Researcher: The target is a YqaJ viral recombinase domain-containing protein from Ruminococcus callidus, possibly just one domain of it.

Target sequence: MIAEYLGWDVVPGSGARDFHPGDIRSDCHLGECKTHTKTVNDIKFYSRVWNKIQHEAESEMRCPILFADNGTQKIENTWCMLPKRCVNILTLECVHNPDIKCNKSGIVIKHKYMKDTLHYSYAIIVSDFPDVSYPVMIVSLPTFKGILDGDL

The starting design is a 66-residue minibinder: MTKDEAFFILFPKFKKLQREVRAAGPSASAEDQSRYATSKRLLQEWMRNGDASNEDIEILAEIFLN

This is the structural model for those sequences.
Amino acid sequence: MIAEYLGWDVVPGSGARDFHPGDIRSDCHLGECKTHTKTVNDIKFYSRVWNKIQHEAESEMRCPILFADNGTQKIENTWCMLPKRCVNILTLECVHNPDIKCNKSGIVIKHKYMKDTLHYSYAIIVSDFPDVSYPVMIVSLPTFKGILDGDL
Amino acid sequence: MTKDEAFFILFPKFKKLQREVRAAGPSASAEDQSRYATSKRLLQEWMRNGDASNEDIEILAEIFLN
Repeated sequence: MIAEYLGWDVVPGSGARDFHPGDIRSDCHLGECKTHTKTVNDIKFYSRVWNKIQHEAESEMRCPILFADNGTQKIENTWCMLPKRCVNILTLECVHNPDIKCNKSGIVIKHKYMKDTLHYSYAIIVSDFPDVSYPVMIVSLPTFKGILDGDL
Repeated sequence: MTKDEAFFILFPKFKKLQREVRAAGPSASAEDQSRYATSKRLLQEWMRNGDASNEDIEILAEIFLN
């Protein structure tokens, strides 16, 4: 679903081992997908998952990206986290350091809050994601697609 | 120009060089192999550390923007 929507490749052998080099990829990105089979109220970006995909992406000279959904399996309910440096945000209206609880384990965001916030702004910038020395950006999957296509 | 803007501009140019060096294999020029090795090291350090020195960014710009 996500790979087809973006026009990216599925990584061969994903899910067959204790570790893998991400789930989907393009020339410039390596993505890990954390989707649910049940509808959930929270979107979670875990520090441990991020650090793993960041390391794997660095080794391949790709930018890391983490996808999470609310369990509905819908494009409009899928959210992306990636380094701010990997996106040209000069023309994007952003929410900087929103009222989101970052803890040692990562970010947990109510889906309704995420959806409402990103209805009015293109991106959320988080400068204090745990164990990361750079700001990260959260966008909807449709917004990320628009950025990739040059529409935004 | 900010460092984030610089990374955004330089990284795709690195990926182009990477593809060209890989396609040429043993036939890649010594100049291109050196540019690839240097730019890979600097960009990997930037990705690992979340930052790069201005001196390193100038080296990358010399490789890709001139």

What does the site look like?

Modeller: It combines helix and loop. One target stretch runs from E58 through M61 and R62 to C63, and another from K84 to L90, with D27, C28 and S133 also contributing. The binder meets them with its first two helices. All structures here are computed, and each change in binding reflects how a prediction model rates that variant's interface, with nothing measured.

Researcher: Take Q33R, in the binder's second helix. Q33 has no steady contact with the target.

Modeller: The mutant is a better predicted binder and becomes the best design so far. R33 makes no steady contact either, so the contacts do not explain the gain.

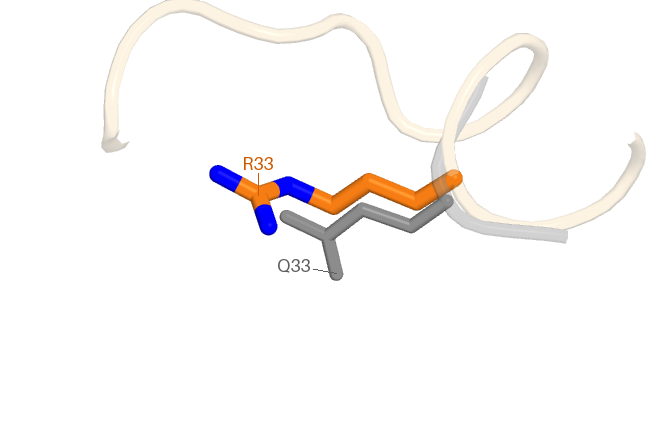
Q33R, with no target residue near enough to draw; close-ups show the old side chain in gray, the new in orange and target residues in blue. Throughout, dashed lines are the polar contacts of just the one model drawn; some don't hold up in repeat predictions, and the text doesn't count them.

Researcher: With R33 kept, what about F11D in the first helix? F11 rests against the target's M61, R62 and C63.

Modeller: That gives a far poorer predicted binder, which the model cannot place with confidence. A short, charged aspartate probably cannot replace the broad nonpolar surface of the ring.

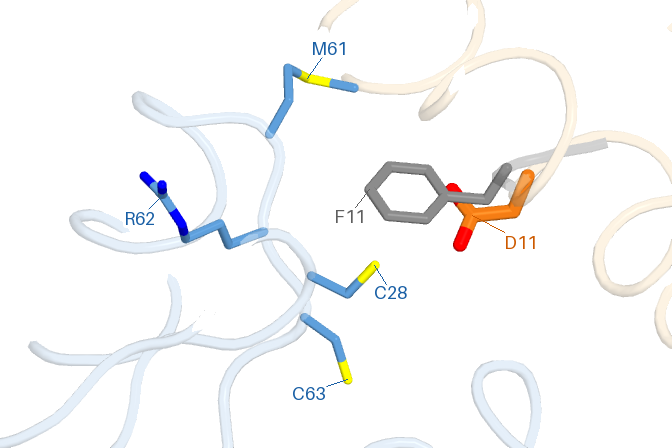
F11D with target residues C28, M61, R62 and C63.

Researcher: Q18E is further along that helix. Q18 only grazes the target's M61.

Modeller: It is a better predicted binder, so E18 joins R33 in the best design so far. The glutamate lies near the target's D27, a like charge that would normally repel it, so the contacts leave this gain unexplained.

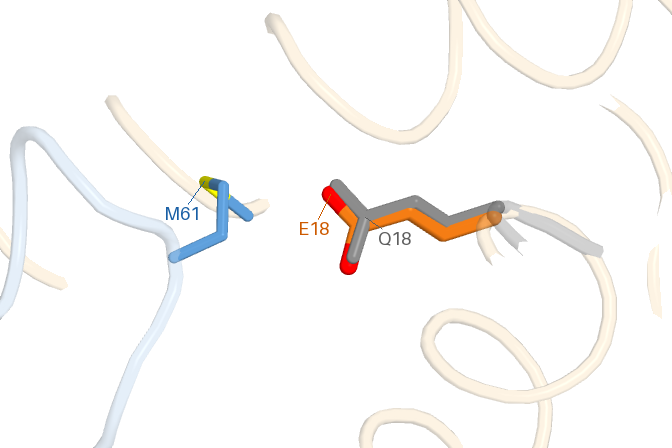
Q18E with target residue M61.

Researcher: In the second helix, M47 lies against the target's E58 and M61. How does M47I fare?

Modeller: The mutant is a much poorer predicted binder. I47 touches the same residues, but the binder's Q44 stops packing against E58. Methionine's slender, flexible chain may fit here in a way a branched one cannot.

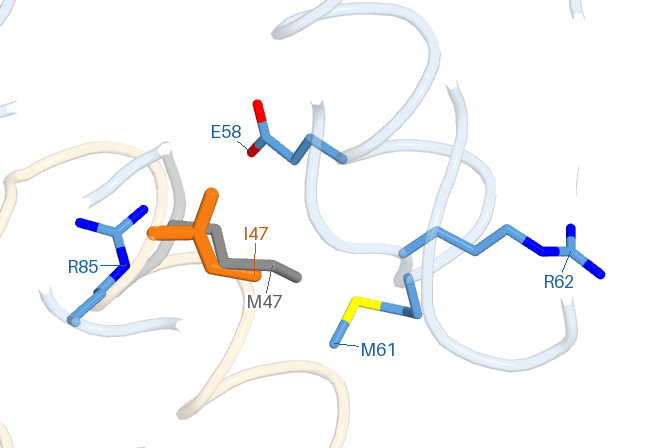
M47I with target residues E58, M61, R62 and R85.

Researcher: And K15R? In the first helix, K15 hydrogen-bonds to the backbone of the target's D27 and M61, leans on D27 and C28, and sits near the like-charged R62.

Modeller: It comes out a far poorer predicted binder. R15 keeps the backbone bonds, stays near R62 and adds a salt bridge to D27, but loses the packing against D27 and C28. Lysine's narrower tip may suit this space better, and the new salt bridge evidently does not compensate.

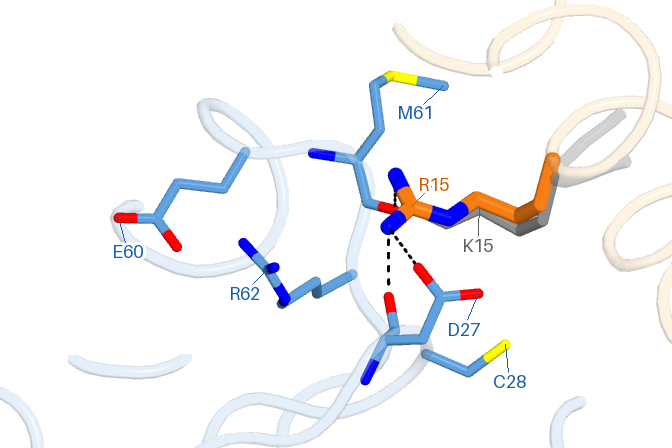
K15R with target residues D27, C28, E60, M61 and R62.

Researcher: What does M47L do to the methionine that meets the target's E58 and M61?

Modeller: Again the result is a much poorer predicted binder. L47 retains both partners, and the binder's F7 even gains contact with the target's C63. Since leucine and isoleucine both lose, the position seems to need methionine's unbranched shape as well as its nonpolar character.

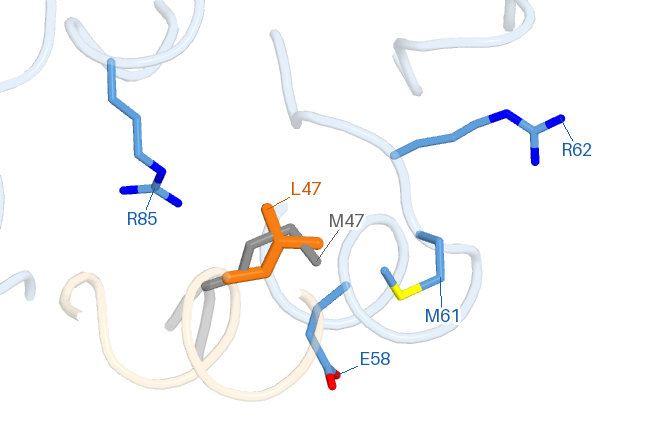
M47L with target residues E58, M61, R62 and R85.

Researcher: Next door, the binder's R48 lies along the target's E58 and forms a salt bridge with it. What happens with R48E?

Modeller: The mutant is a poorer predicted binder. E48 puts a negative charge beside E58, and the binder's Q44 loses its packing there too. Losing the arginine's pairing with E58 is the likely cost.

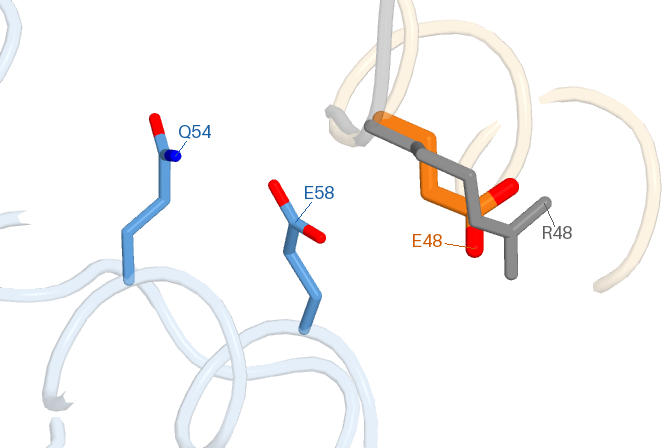
R48E with target residues Q54 and E58.

Researcher: L43V is also in the second helix, where L43 just brushes the target's M61.

Modeller: That makes a far poorer predicted binder, although V43 sits more fully against M61. The contacts do not account for it. Valine favors helices less than leucine does, so the cost may lie within the binder.

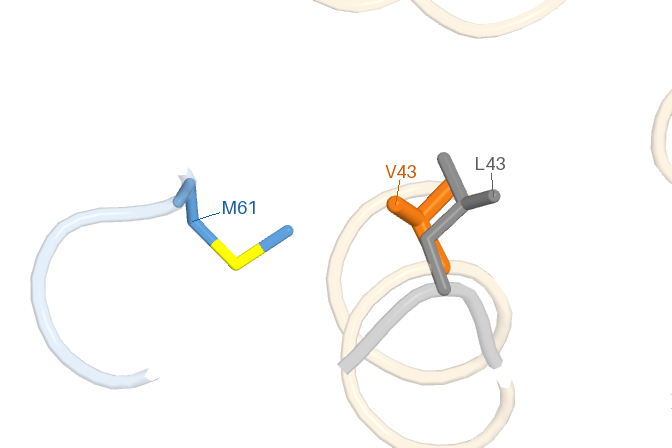
L43V with target residue M61.

Researcher: How about F11M, replacing the ring that meets the target's M61, R62 and C63?

Modeller: It is a much poorer predicted binder. M11 holds only M61. Elsewhere the binder's F7 reaches C63 and its K15 bonds to the backbone of the target's E60, without making up the loss. Taken with aspartate, this suggests that the position needs a broad, flat side chain.

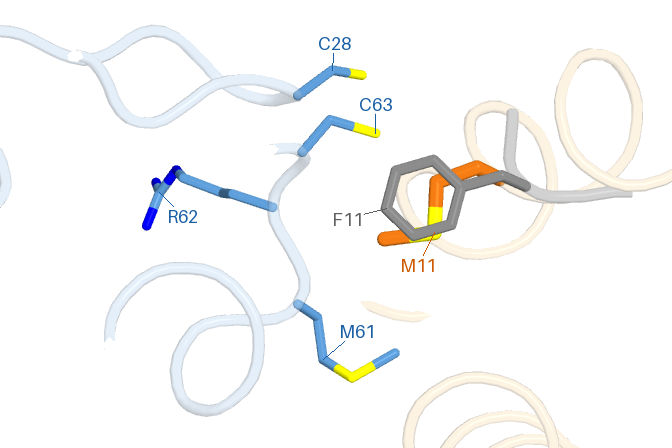
F11M with target residues C28, M61, R62 and C63.

Researcher: G50S falls in the loop after the second helix. G50 lightly touches the target's R85, S133 and Y134.

Modeller: A far poorer predicted binder results. S50 hydrogen-bonds to S133 and rests against Y134, but the backbone hydrogen bond from the binder's N49 to S133 disappears. Glycine may allow a turn that serine distorts.

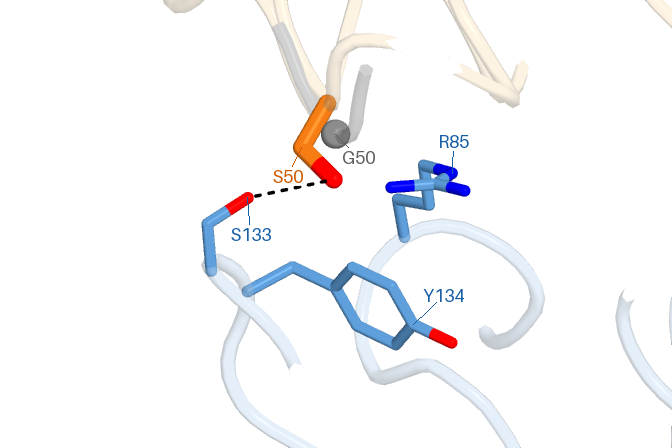
G50S with target residues R85, S133 and Y134.

Researcher: In the second helix, Q44 hydrogen-bonds to the backbone of the target's E58 and sits against E58 and M61. What of Q44E?

Modeller: The mutant is a much poorer predicted binder. E44 keeps only the M61 contact. Glutamine's amide can donate a hydrogen bond to a backbone carbonyl, whereas charged glutamate cannot and is probably repelled by E58 as well.

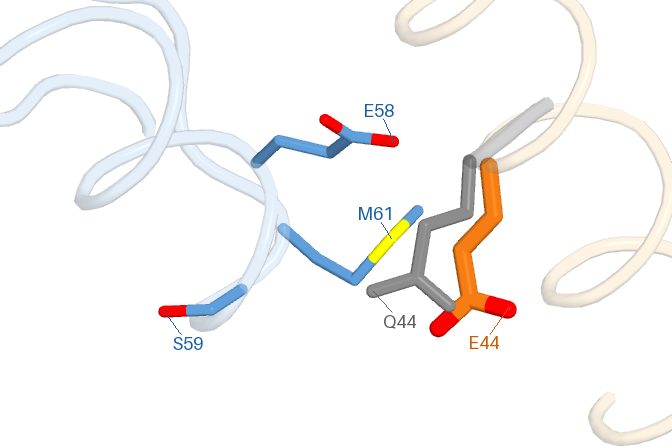
Q44E with target residues E58, S59 and M61.

Researcher: In the first helix, F14 rests on the target's M61. How does F14M compare?

Modeller: It makes a far poorer predicted binder. M14 still touches M61, so the contacts do not show why. Something about the ring's particular fit may matter.

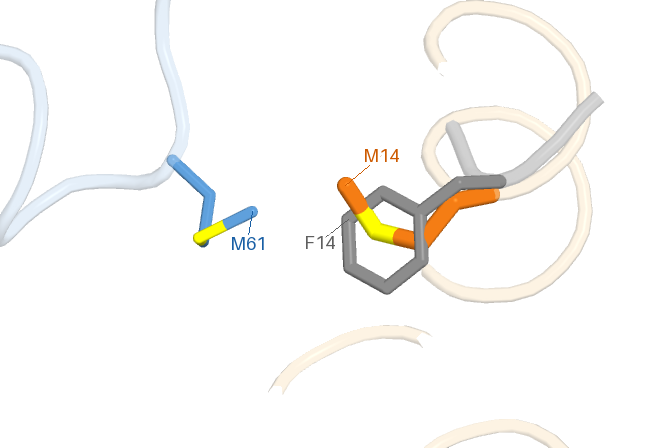
F14M with target residue M61.

Researcher: And F7W, nearer the start of that helix? F7 lies against the target's R85.

Modeller: That is a poorer predicted binder. W7 stays on R85 and the binder's L43 settles against M61, but its F11 loses the target's C63. The larger ring may nudge its neighbors out of position.

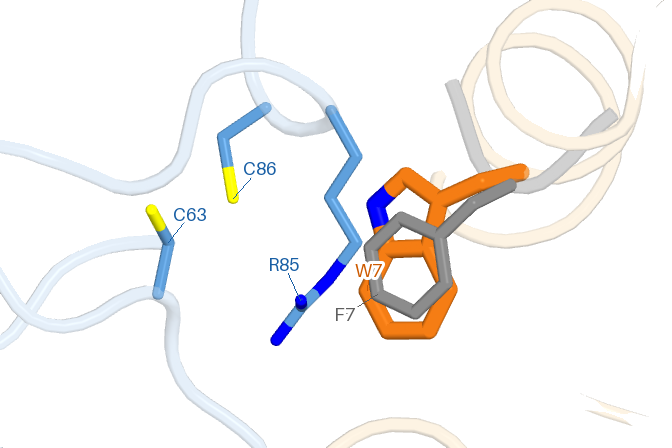
F7W with target residues C63, R85 and C86.

Researcher: R48F changes the binder arginine that lies along the target's E58 and pairs with its charge.

Modeller: The mutant is a far poorer predicted binder. F48 touches the target's Q54, A57 and E58, but the salt bridge is gone. The binder's E5, M47 and D51 pick up the target's L90, R62 and R85 respectively, while F11 loses C63 and M47 loses E58. This shifting may explain why phenylalanine costs more than glutamate, although both give up the salt bridge.

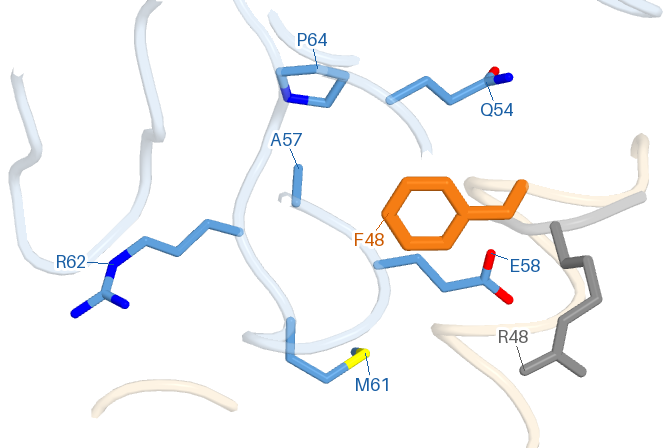
R48F with target residues Q54, A57, E58, M61, R62 and P64.

Researcher: What does F14D do, where the binder's ring covers the target's M61?

Modeller: It yields a much poorer predicted binder, with no reliable placement on the target. A carboxylate is probably ill suited to lying against methionine's nonpolar side chain.

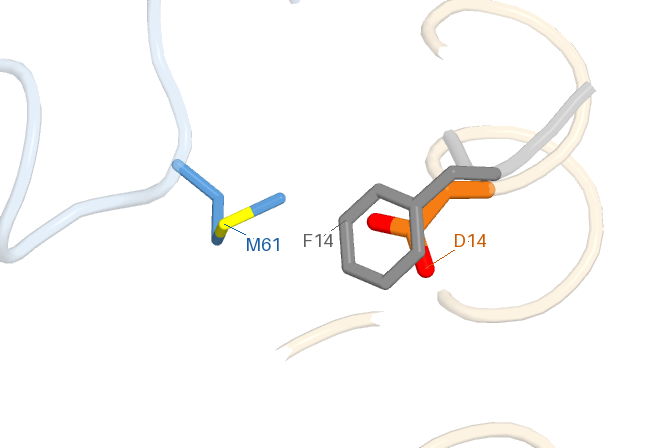
F14D with target residue M61.

Researcher: F7E puts a glutamate where the binder's ring meets the target's R85.

Modeller: This too is a far poorer predicted binder, and its position on the target is uncertain. Glutamate could in principle pair with arginine, but with tryptophan's milder loss, the result suggests that R85 is better served by a ring of phenylalanine's size.

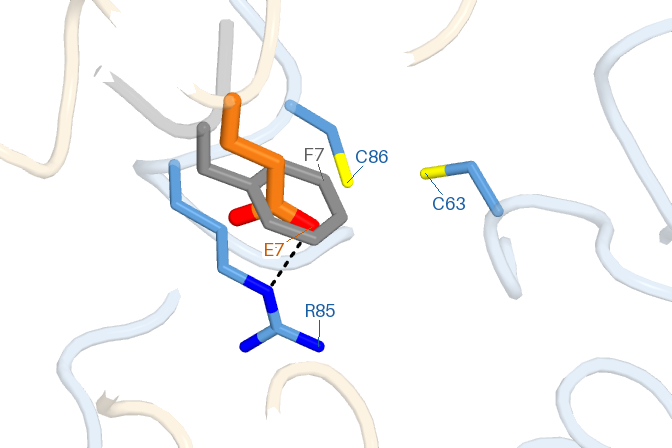
F7E with target residues C63, R85 and C86.

Researcher: F14G removes the side chain that rests on the target's M61. What follows?

Modeller: A poorer predicted binder, though the loss is smaller than with methionine or aspartate. G14 hardly reaches M61. The binder's K15, E18 and L43 close in on it, while Q44 loses it and F11 loses C63. Those neighbors may partly fill the vacated space.

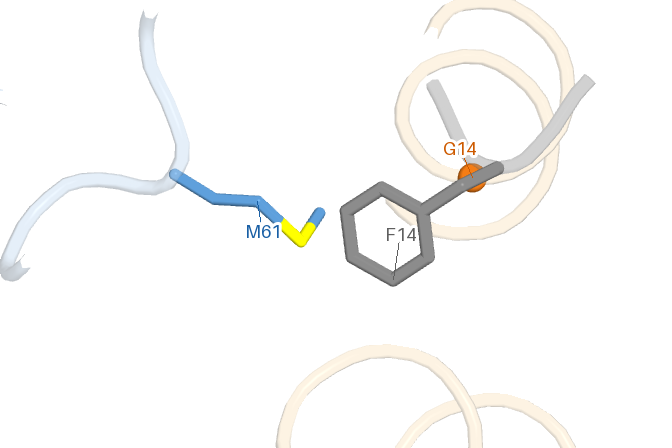
F14G with target residue M61.

Researcher: How about E5M, in the first helix? E5 touches the target's L90 in the starting design, but has no steady contact in the best design so far.

Modeller: The mutant is a better predicted binder, and M5 is carried forward with E18 and R33. It lies against L90, where a flexible nonpolar chain is likely a more natural partner for leucine than a charged one.

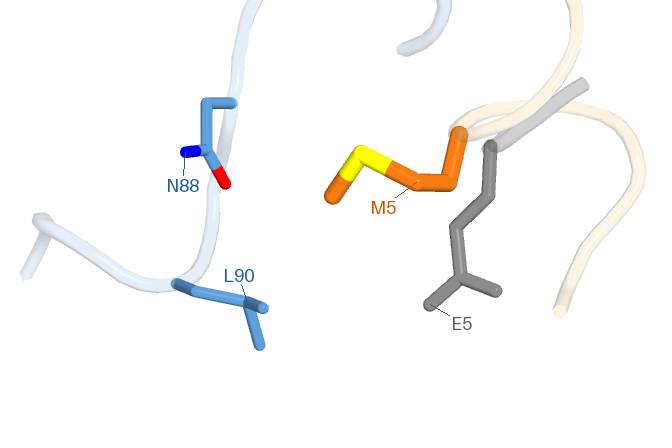
E5M with target residues N88 and L90.

Researcher: On that background, what about F14H, again at the ring on the target's M61?

Modeller: It is a poorer predicted binder. H14 keeps the M61 contact, the binder's L43 joins it, and its K15 is no longer close to the target's R62. Histidine's smaller, more polar ring may be only a partial substitute for phenylalanine.

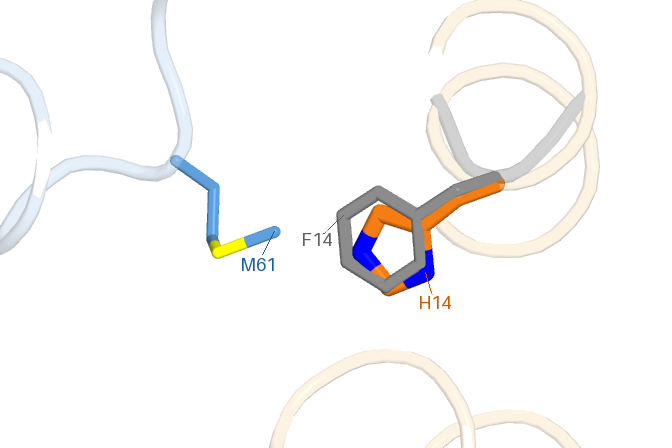
F14H with target residue M61.

Researcher: Which design is best overall?

Modeller: The one carrying E5M/Q18E/Q33R. It is a far better predicted binder than the start, with a confidently modelled interface.

Its sequence is: MTKDMAFFILFPKFKKLEREVRAAGPSASAEDRSRYATSKRLLQEWMRNGDASNEDIEILAEIFLN

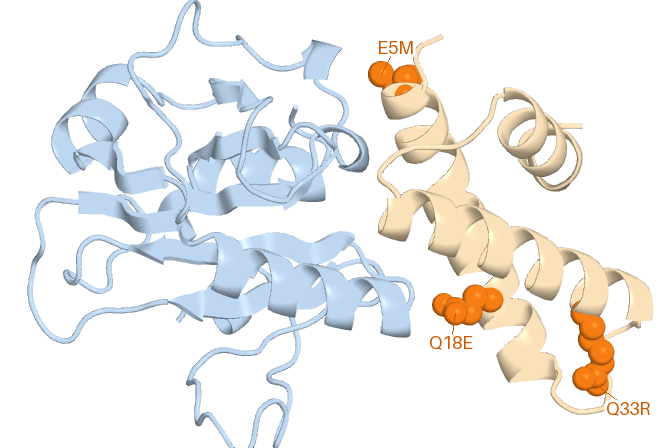
The final complex, with the target in pale blue, the binder in pale orange and the side chains that differ from the start as orange spheres.

Researcher: So what does this target want from a binder?

Modeller: The predictions favor surrounding the target's M61 with well-fitted nonpolar side chains: phenylalanine at binder positions 11 and 14 and methionine at 47, with leucine retained at 43. They also favor phenylalanine at 7 against the target's R85 and methionine at 5 against its L90.

Among polar contacts, they favor the binder's K15 bonding to the backbone of D27 and M61, and its Q44 and R48 engaging the backbone and charge of E58. Glycine at 50 appears to preserve the bond from the binder's N49 to the target's S133. The binder's E18 and R33 help for reasons the contacts do not reveal. Its D4, F8, R19 and K40 also meet the target, but their importance is untested.

The predictions disfavor acidic residues in place of the rings at 7, 11 and 14 or facing the target's E58, branched side chains at 47, and a bulkier ring at 7. Even conservative substitutions can be costly here, and a new contact often fails to repay the fit it disturbs.